# Mutating a nanobody against maleylpyruvate isomerase

Target sequence, from maleylpyruvate isomerase: MSVRDWMDRGTGLFLAAVDGMGDDALDGPTPLPGWTRRHLVAHVHYNAEALRRLVHWAATGQERRMYESADQRAAEIESGARLHPSELRALVHGSARALAADLDALPERAWSHRVVTAQGRTVPAAEIPWMRTREVTVHAVDLDAGVGFGDLPEEVNAALAAEAAGKHAAGGAAAVLAAWLTGRSTEAPDLGPWL

Starting nanobody, numbered sequentially along the chain: QLQLVESGGGLVQAGGSMRLSCAASGFIANYEAGWHRQAPGKQRELVAKILRFHTIYDDSVKGRFTISRDNTKNTVYLQMNSLKVEDTAVYYCAANRDWDTDEFDYWGQGTQVTVSS

Folding the sequences together gives this model.
């Protein structure tokens, strides 16, 4: 499977999970502190719009950031969480289709163009489908609606595990992670957020 | 400190195939890697580039050349099919050490590819 196939499959899992729950279930909690399922769906919608800004930057050379600020990002999520469920469902479906269409239209030469992630890292636009894959697959699990990591494609789980382990190791958890992954420690380490 | 060593070049008839290899002295899993070529009297030009999730080809080689890499062997490959006389050049392997730049930091010494009519 290509990274684009991973993104499309993860998008399908997320949207099917949202579509399969009633409006009242959207008020339910997620494992993310302070976020209901409405907050999570709103975030996934605005994440697609943020990534579309990066795709447009790669296509045109005109710099566009994913978010103006952390406060603007938080305000979008709160505003989206207050929308009527039918409107929120329409938004998350629409932005997913729009991102897919923008990626389909991206010229060959633009895929190596550098853009800047929300975390301030410079990456080629070719990373955008993977950034979206992480969002839609991990957040499909966070919906707490019957999707587990075991439902994700094996290749996606391998890529998630490799990237997360590398990031934690680089961030100071190398020894603790090495002990656990080699079986020299039987206790899973208490690691911070991946992103 | 990353050293790149090309191999697999030589003489081939037009229409033939050849596979170039680039062995790296260190771990290149997260590196961008590519192949460039320089024909006599011409400027060095990008042939193919491999990113983590994407490959890019010069228009003159699309459909004929395939870049790939094997991270377990720290090796980058260029499979060249349907070779033409105009593909005659010295081929260079290149890599950069992270995702933050589009410039290649490390270069091999090159391997000659000669396509005869």
């Amino acid at each position: 499977m290509s990274v684009r196939d991973w993104m499309d499959r993860g998008t399908g899992l997320f949207l099917a999970a949202v579509d399969g729950m009633g409006d009242d279930a959207l008020d339910g909690p997620t494992p993310l502190p302070g976020w209901t399922r409405r907050h999570l769906v709103a975030h996934v919608h605005y994440n697609a719009e943020a990534l579309r800004r990066l795709v447009h930057w790669a296509a045109t050379g005109q710099e566009r950031r994913m978010y103006e600020s952390a406060d603007q990002r938080a305000a979008e999520i709160e505003s989206g969480a207050r929308l009527h469920p039918s409107e929120l469902r329409a938004l998350v479906h629409g932005s997913a289709r729009a991102l897919a269409a923008d990626l389909d239209a991206l010229p060959e030469r633009a895929w190596s163009h550098r853009v800047v992630t929300a975390q301030g890292r410079t990456v080629p636009a070719a990373e955008i489908p993977w950034m979206r894959t992480r969002e839609v697959t991990v957040h499909a699990v966070d919906l707490d609606a019957g999707v587990g990591f075991g439902d994700l494609p094996e290749e996606v789980n391998a890529a998630l595990a490799a990237e997360a382990a590398g990031k934690h190791a680089a961030g100071g958890a190398a020894a603790v992670l090495a002990a656990w992954l080699t079986g020299r420690s039987t206790e899973a380490p208490d690691l911070g957020p991946w992103l | 400190q990353l050293q790149l060593v090309e191999s697999g070049g030589g003489l081939v008839q037009a229409g033939g195939s050849m596979r170039l290899s680039c062995a790296a002295s260190g771990f290149i899993a997260n590196y961008e890697a590519g192949w460039h070529r320089q024909a006599p009297g011409k400027q060095r030009e990008l042939v193919a580039k491999i990113l983590r999730f994407h490959t890019i080809y010069d228009d003159s080689v699309k459909g004929r050349f395939t870049i790939s890499r094997d991270n377990t062997k720290n090796t980058v490959y260029l499979q060249m099919n349907s070779l033409k006389v105009e593909d005659t050049a010295v081929y260079y392997c290149a890599a950069n050490r992270d995702w933050d730049t589009d410039e290649f930091d490390y270069w091999g010494q090159g391997t000659q590819v000669t396509v005869s009519s």

All structures and binding effects described here were predicted by a model, and none is an experimental finding.

Variant 1. The first mutation was His54→Phe, in the nanobody's CDR2 loop, where histidine rested against the target's Trp111 and Ala126. The variant scored below the starting design, which remained the parent sequence. Phenylalanine reached the same residues, but the binder's Leu51 lost contact with target Ser112. The larger, nonpolar ring may have changed how the loop sat.

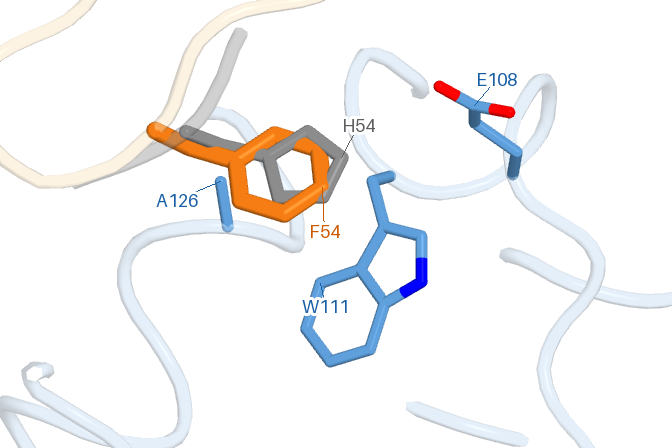
His54→Phe, with the old side chain in gray, the new one in orange, and target residues Glu108, Trp111 and Ala126 in blue. Throughout, dashed lines are the polar contacts of just the one model drawn; some don't hold up in repeat predictions, and the text doesn't count them.

Variant 2. Asn30→Asp put a negative charge at a CDR1 position that had no lasting contact with the target. This was expected to enhance affinity, and the variant became the parent sequence. Aspartate found no steady partner either, and the binder's Leu51 came away from target Pro124, so the contacts did not explain the gain.

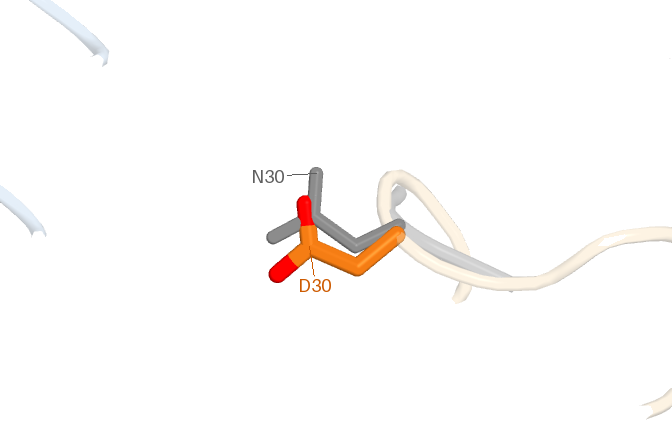
Asn30→Asp, with no target residue near enough to be drawn.

Variant 3. In CDR3, Asp102→Glu lengthened an acidic side chain that only grazed the target's Arg114. The result scored above the parent sequence, and Glu102 was carried forward. It lay against target His113 and Arg114, while the binder's Leu51 regained its contact with Pro124. The extra methylene group probably provided reach that aspartate lacked, without changing the charge.

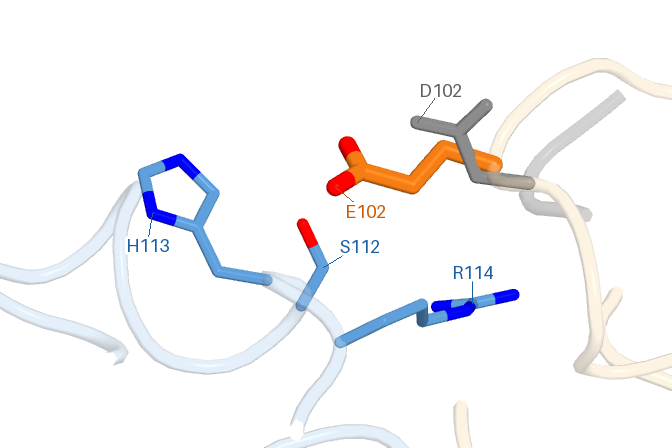
Asp102→Glu beside the target's Ser112, His113 and Arg114.

Variant 4. His54→Phe was tried on the updated parent sequence, where histidine still touched target Trp111 and Ala126. The mutation was expected to reduce affinity and was dropped. Phenylalanine kept those neighbors and also met target Glu108. A nonpolar ring cannot hydrogen bond to a carboxylate, so the added contact may have been worth little.

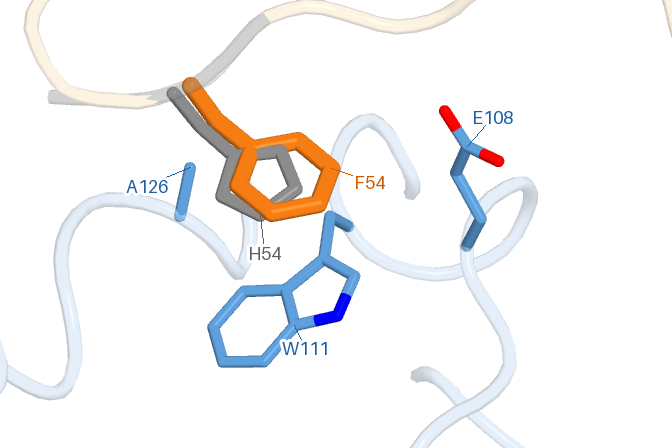
His54→Phe next to target Glu108, Trp111 and Ala126.

Variant 5. Asp100→Ser/Thr101→Tyr/Glu102→Gln changed a stretch of CDR3. Asp100 had brushed target Thr122, Thr101 had hydrogen bonded through its backbone to target Arg114, and Glu102 had leaned on His113 and Arg114. Together the mutations scored below the parent sequence. Ser100 and Tyr101 preserved the earlier contacts, but Gln102 only skimmed Arg114. Removing negative charge near that arginine was a plausible cost, though no single mutation could be blamed.

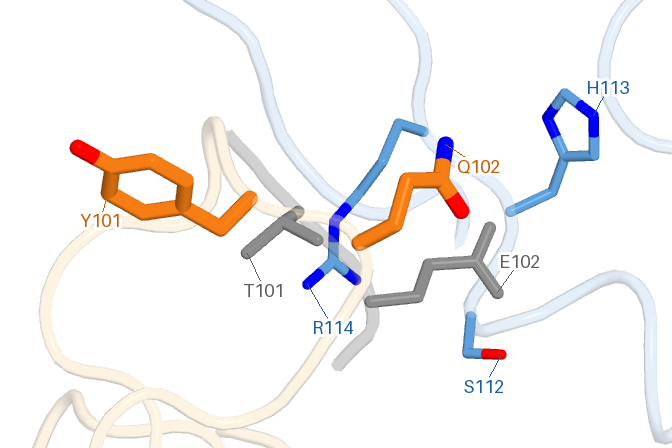
Thr101→Tyr/Glu102→Gln with the target's Ser112, His113 and Arg114.

Variant 6. Glu32→Tyr replaced the CDR1 residue that formed a salt bridge with target Arg114. A reduction in affinity was predicted, so glutamate stayed. Tyrosine settled against target Pro124 instead. The binder's Trp99 exchanged its backbone hydrogen bond to Arg114 and its contact with Glu127 for packing on Arg114 and a hydrogen bond to the backbone of target Ser112. Binder Tyr57 also lost its backbone hydrogen bond to target Glu108. The new contacts apparently could not make up for the old ones.

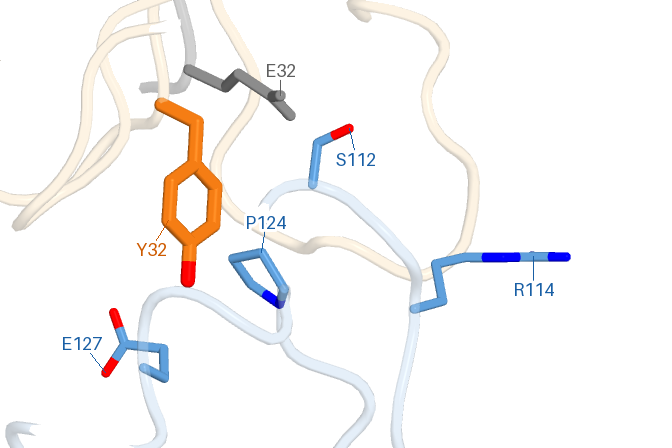
Glu32→Tyr among target residues Ser112, Arg114, Pro124 and Glu127.

Variant 7. Phe53→Arg altered a CDR2 residue whose ring nestled among the target's Val3, Trp6, Glu127 and Trp130. This variant scored far below the parent sequence. It could not be placed reliably on the target, leaving its contacts unknown. A flexible, charged side chain was probably a poor match for this largely hydrophobic patch, even with Glu127 nearby.

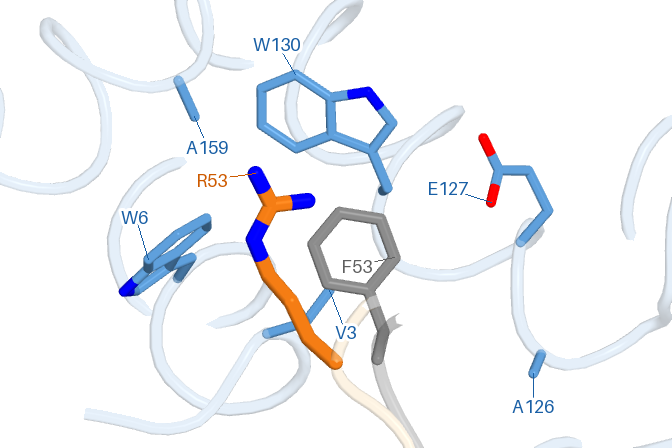
Phe53→Arg with target residues including Val3, Trp6, Glu127 and Trp130.

Variant 8. His54→Tyr exchanged the imidazole lying on target Trp111 and Ala126 for a phenol ring. It was expected to reduce affinity, and histidine was retained. Tyrosine touched target Glu108, Trp111 and Ala126, as phenylalanine had in variant 4. Adding a hydroxyl did not rescue the larger ring, which suggested that histidine's compact shape or its ring nitrogens mattered.

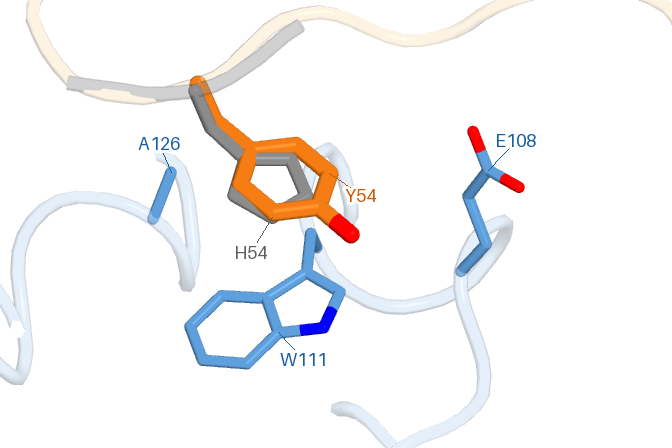
His54→Tyr alongside the target's Glu108, Trp111 and Ala126.

Variant 9. With Phe53→Ser, a small polar residue took the place of the ring that contacted target Val3, Trp6, Glu127 and Trp130. The expected reduction in affinity was large. Serine touched target Val3 and Pro129 and hydrogen bonded to the backbone of Ala126. Elsewhere in the binder, Leu51 gained contact with Ala126 and Arg52 packed against Glu127 and Trp130, while Tyr57 lost its bond to target Glu108. None of this seemed to replace an aromatic ring against the tryptophans.

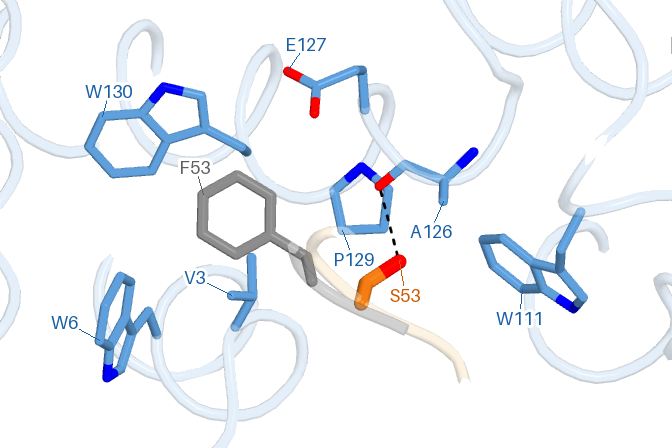
Phe53→Ser with nearby target residues, including Val3, Trp6, Ala126, Pro129 and Trp130.

Variant 10. Phe53→Tyr/His54→Phe/Asp100→Ser combined changes to the ring on the target's Trp6 and Trp130 patch, the histidine on Trp111 and Ala126, and the aspartate grazing Thr122. The combination scored far below the parent sequence and gave no dependable binding geometry. His54→Phe had already been unfavorable alone, making it a suspect, but its share of the loss could not be separated from the others.

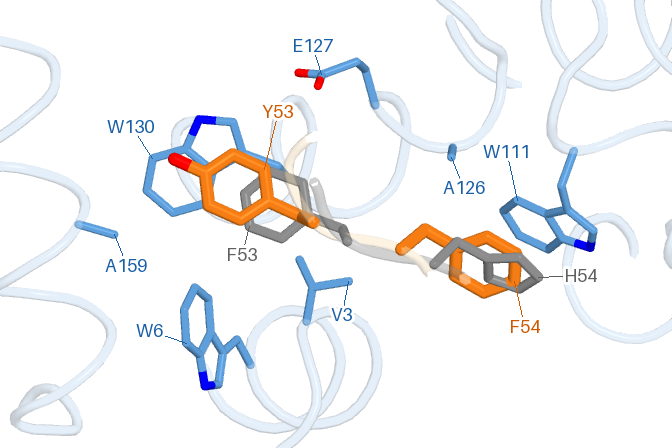
Phe53→Tyr/His54→Phe near target residues including Trp6, Trp111, Ala126 and Trp130.

Variant 11. Next came Phe53→Asn/Trp99→Asp/Asp100→Ser. Phe53 occupied the hydrophobic patch and Asp100 lightly touched target Thr122, while Trp99 lay across target Val123, Pro124 and Glu127 with its backbone hydrogen bonded to Arg114. These mutations were expected to reduce affinity sharply. The modelled complex was too uncertain to read. Losing aromatic surface from both CDR2 and CDR3 was a likely cause, although the effect of Trp99 was not isolated.

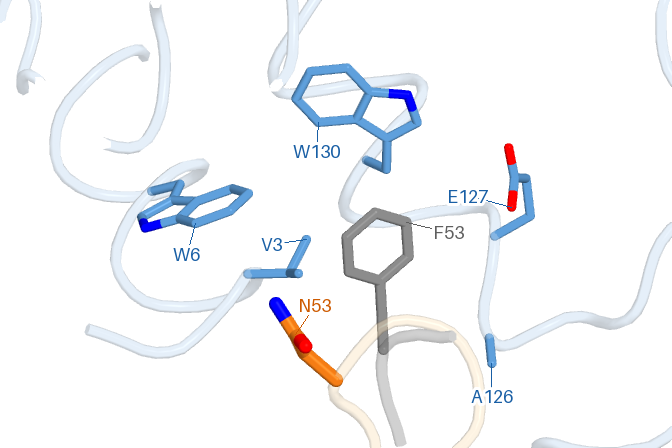
Phe53→Asn with target Val3, Trp6, Ala126, Glu127 and Trp130.

Variant 12. Thr101→Tyr, now on its own, changed the residue whose backbone hydrogen bonded to target Arg114. It scored far below the parent sequence. Tyrosine pressed against Arg114, but the hydrogen bond was gone, perhaps because the bulky ring displaced the backbone. The same tyrosine had kept that bond in variant 5, so its effect appeared to depend on the neighboring residues.

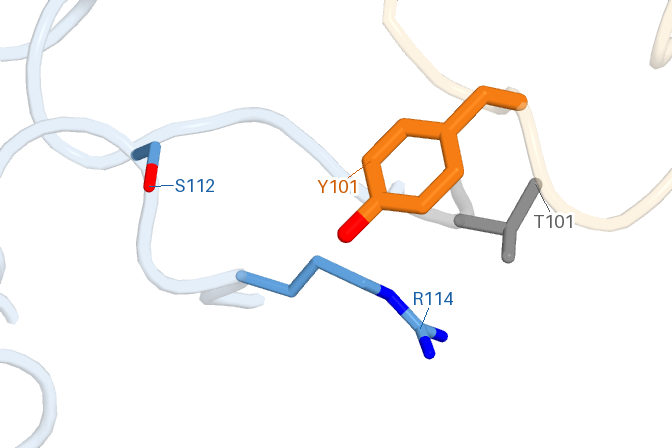
Thr101→Tyr beside target Ser112 and Arg114, with the old binder superimposed on the new pose.

Variant 13. Glu32→Ser/Arg52→Ser/Asp100→Ser placed a serine in each CDR. Glu32 had been salt bridged to target Arg114 and Arg52 to target Glu127 and Glu163, whereas Asp100 made only glancing contact with Thr122. A large drop in affinity was predicted, and no trustworthy pose emerged. Short, neutral serines cannot form salt bridges, which may account for the result, though the individual contributions remained unknown.

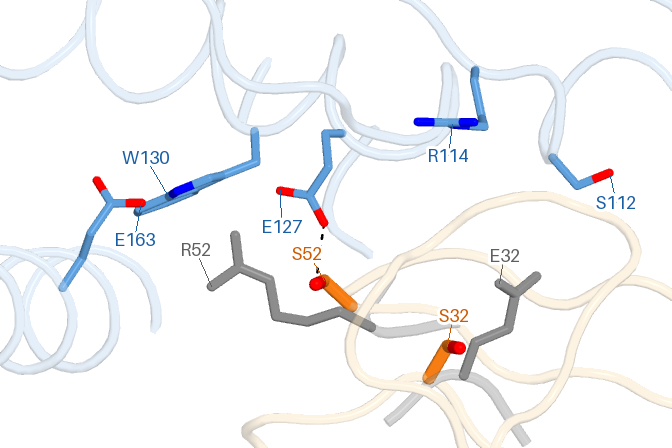
Glu32→Ser/Arg52→Ser with the target's Ser112, Arg114, Glu127, Trp130 and Glu163.

Variant 14. Glu32→Asp kept the negative charge that paired with target Arg114, on a side chain one carbon shorter. The variant scored far below the parent sequence. Asp32 had no stable contact with the target, binder Glu102 stopped packing against Arg114, and binder Tyr57 lost its backbone bond to target Glu108. Charge alone seemed insufficient without the length to reach the arginine.

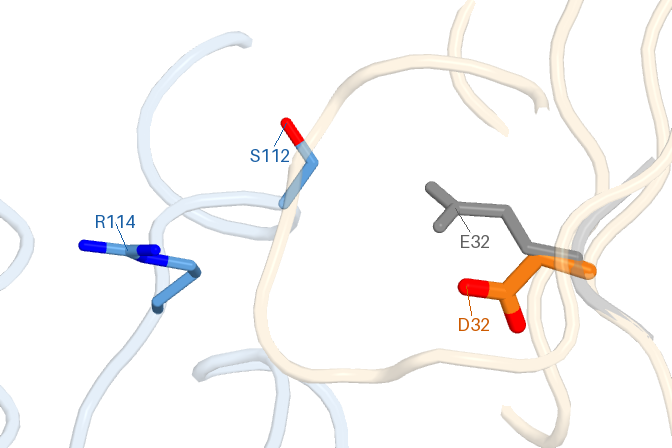
Glu32→Asp near target Ser112 and Arg114.

Variant 15. Glu32→Trp put a large indole in place of the same salt bridge partner of target Arg114. This was expected to reduce affinity greatly. Tryptophan hydrogen bonded to target Ser112, and the nanobody shifted. Its Leu51 and Ile56 left Ser112, its Phe53 traded target Glu127 for Ala159, and its Trp99 gained packing on Arg114 and Thr122. As with tyrosine and aspartate, the missing salt bridge was a probable factor, here perhaps compounded by bulk.

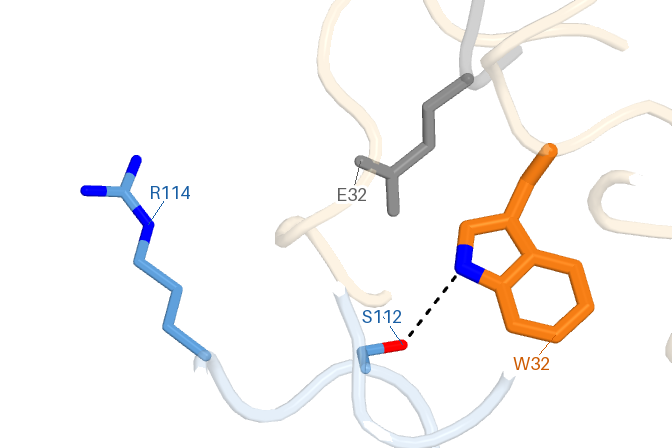
Glu32→Trp with the target's Ser112 and Arg114.

Variant 16. Ala29→Gly/Phe53→Tyr/Asp100→Ser involved a CDR1 alanine with no steady target contact, the ring on target Val3, Trp6, Glu127 and Trp130, and the aspartate brushing Thr122. The variant scored above the parent sequence and replaced it. Tyr53 preserved the ring's contacts, while Gly29 and Ser100 made no lasting ones. Binder Lys49 gained a hydrogen bond to target Ser112, and binder Arg52 gave up its salt bridge to Glu163. The patch evidently accommodated tyrosine, but the credit belonged to the set. Variant 10 had shared Tyr53 and Ser100, so the contrast pointed to keeping His54, adding Gly29, or both.

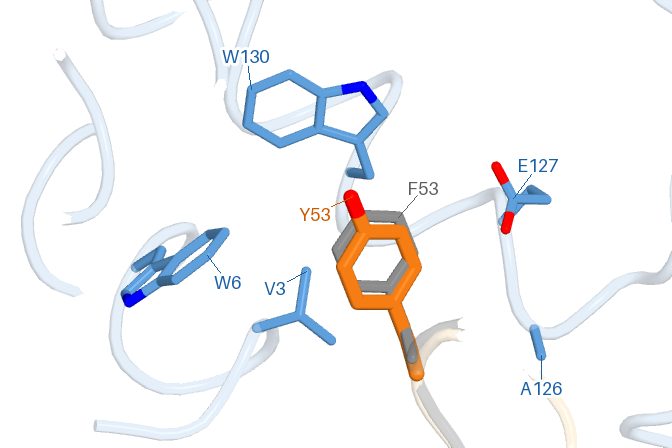
Phe53→Tyr among target Val3, Trp6, Ala126, Glu127 and Trp130.

Variant 17. His54→Phe was applied to this new parent sequence, in which histidine again sat on target Trp111 and Ala126. It scored far below that parent and was discarded. Phenylalanine held the same contacts, but binder Lys49 lost its hydrogen bond to target Ser112, and binder Glu102 switched its hydrogen bond from the Arg114 backbone to Ser112. Here the larger ring may have unsettled polar contacts beyond its own site.

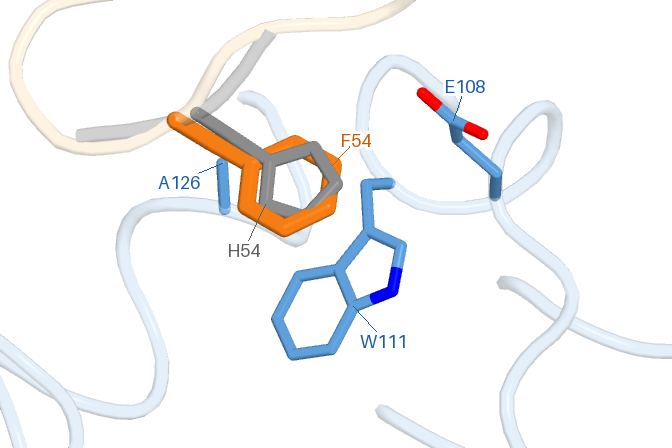
His54→Phe with target residues Glu108, Trp111 and Ala126.

The best design overall was variant 16, carrying Ala29→Gly/Asn30→Asp/Phe53→Tyr/Asp100→Ser/Asp102→Glu. It scored far above the starting nanobody, and its interface was predicted with confidence.

Final sequence: QLQLVESGGGLVQAGGSMRLSCAASGFIGDYEAGWHRQAPGKQRELVAKILRYHTIYDDSVKGRFTISRDNTKNTVYLQMNSLKVEDTAVYYCAANRDWSTEEFDYWGQGTQVTVSS

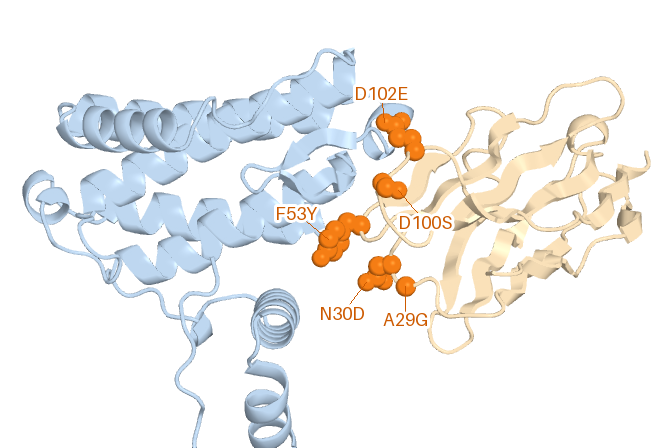
The whole final complex, with the target in pale blue, the binder in pale orange and the side chains that differ from the start as orange spheres.

Against this target, the predictions favored a binder that surrounded Arg114 with long acidic side chains and backbone hydrogen bonds. Glutamate was preferred to aspartate at binder position 32, where it formed the salt bridge, and at 102, where it lay along target His113 and Arg114 and bonded to the arginine's backbone. The binder's Trp99 and Thr101 held Arg114 through their own backbones, with Trp99 also covering target Val123, Pro124 and Glu127.

In CDR2, the predictions favored phenylalanine or tyrosine at 53 for the target's Val3, Trp6 and Trp130 patch, and histidine at 54 against Trp111 and Ala126. Around these, the final model paired binder Arg52, Asp58 and Lys62 with target Glu127, Arg109 and Glu108, respectively. Binder Lys49, Leu51 and Ile56 gathered around target Ser112, and the backbone of binder Tyr57 bonded to Glu108. None of these supporting positions was mutated alone.

The changes to avoid, by these predictions, were shortening Glu32 or making it aromatic, putting a small polar or charged residue at 53, enlarging the ring at 54, and introducing tyrosine at 101. Positions 29, 30 and 100, which had little or no contact with the target, left more room for change.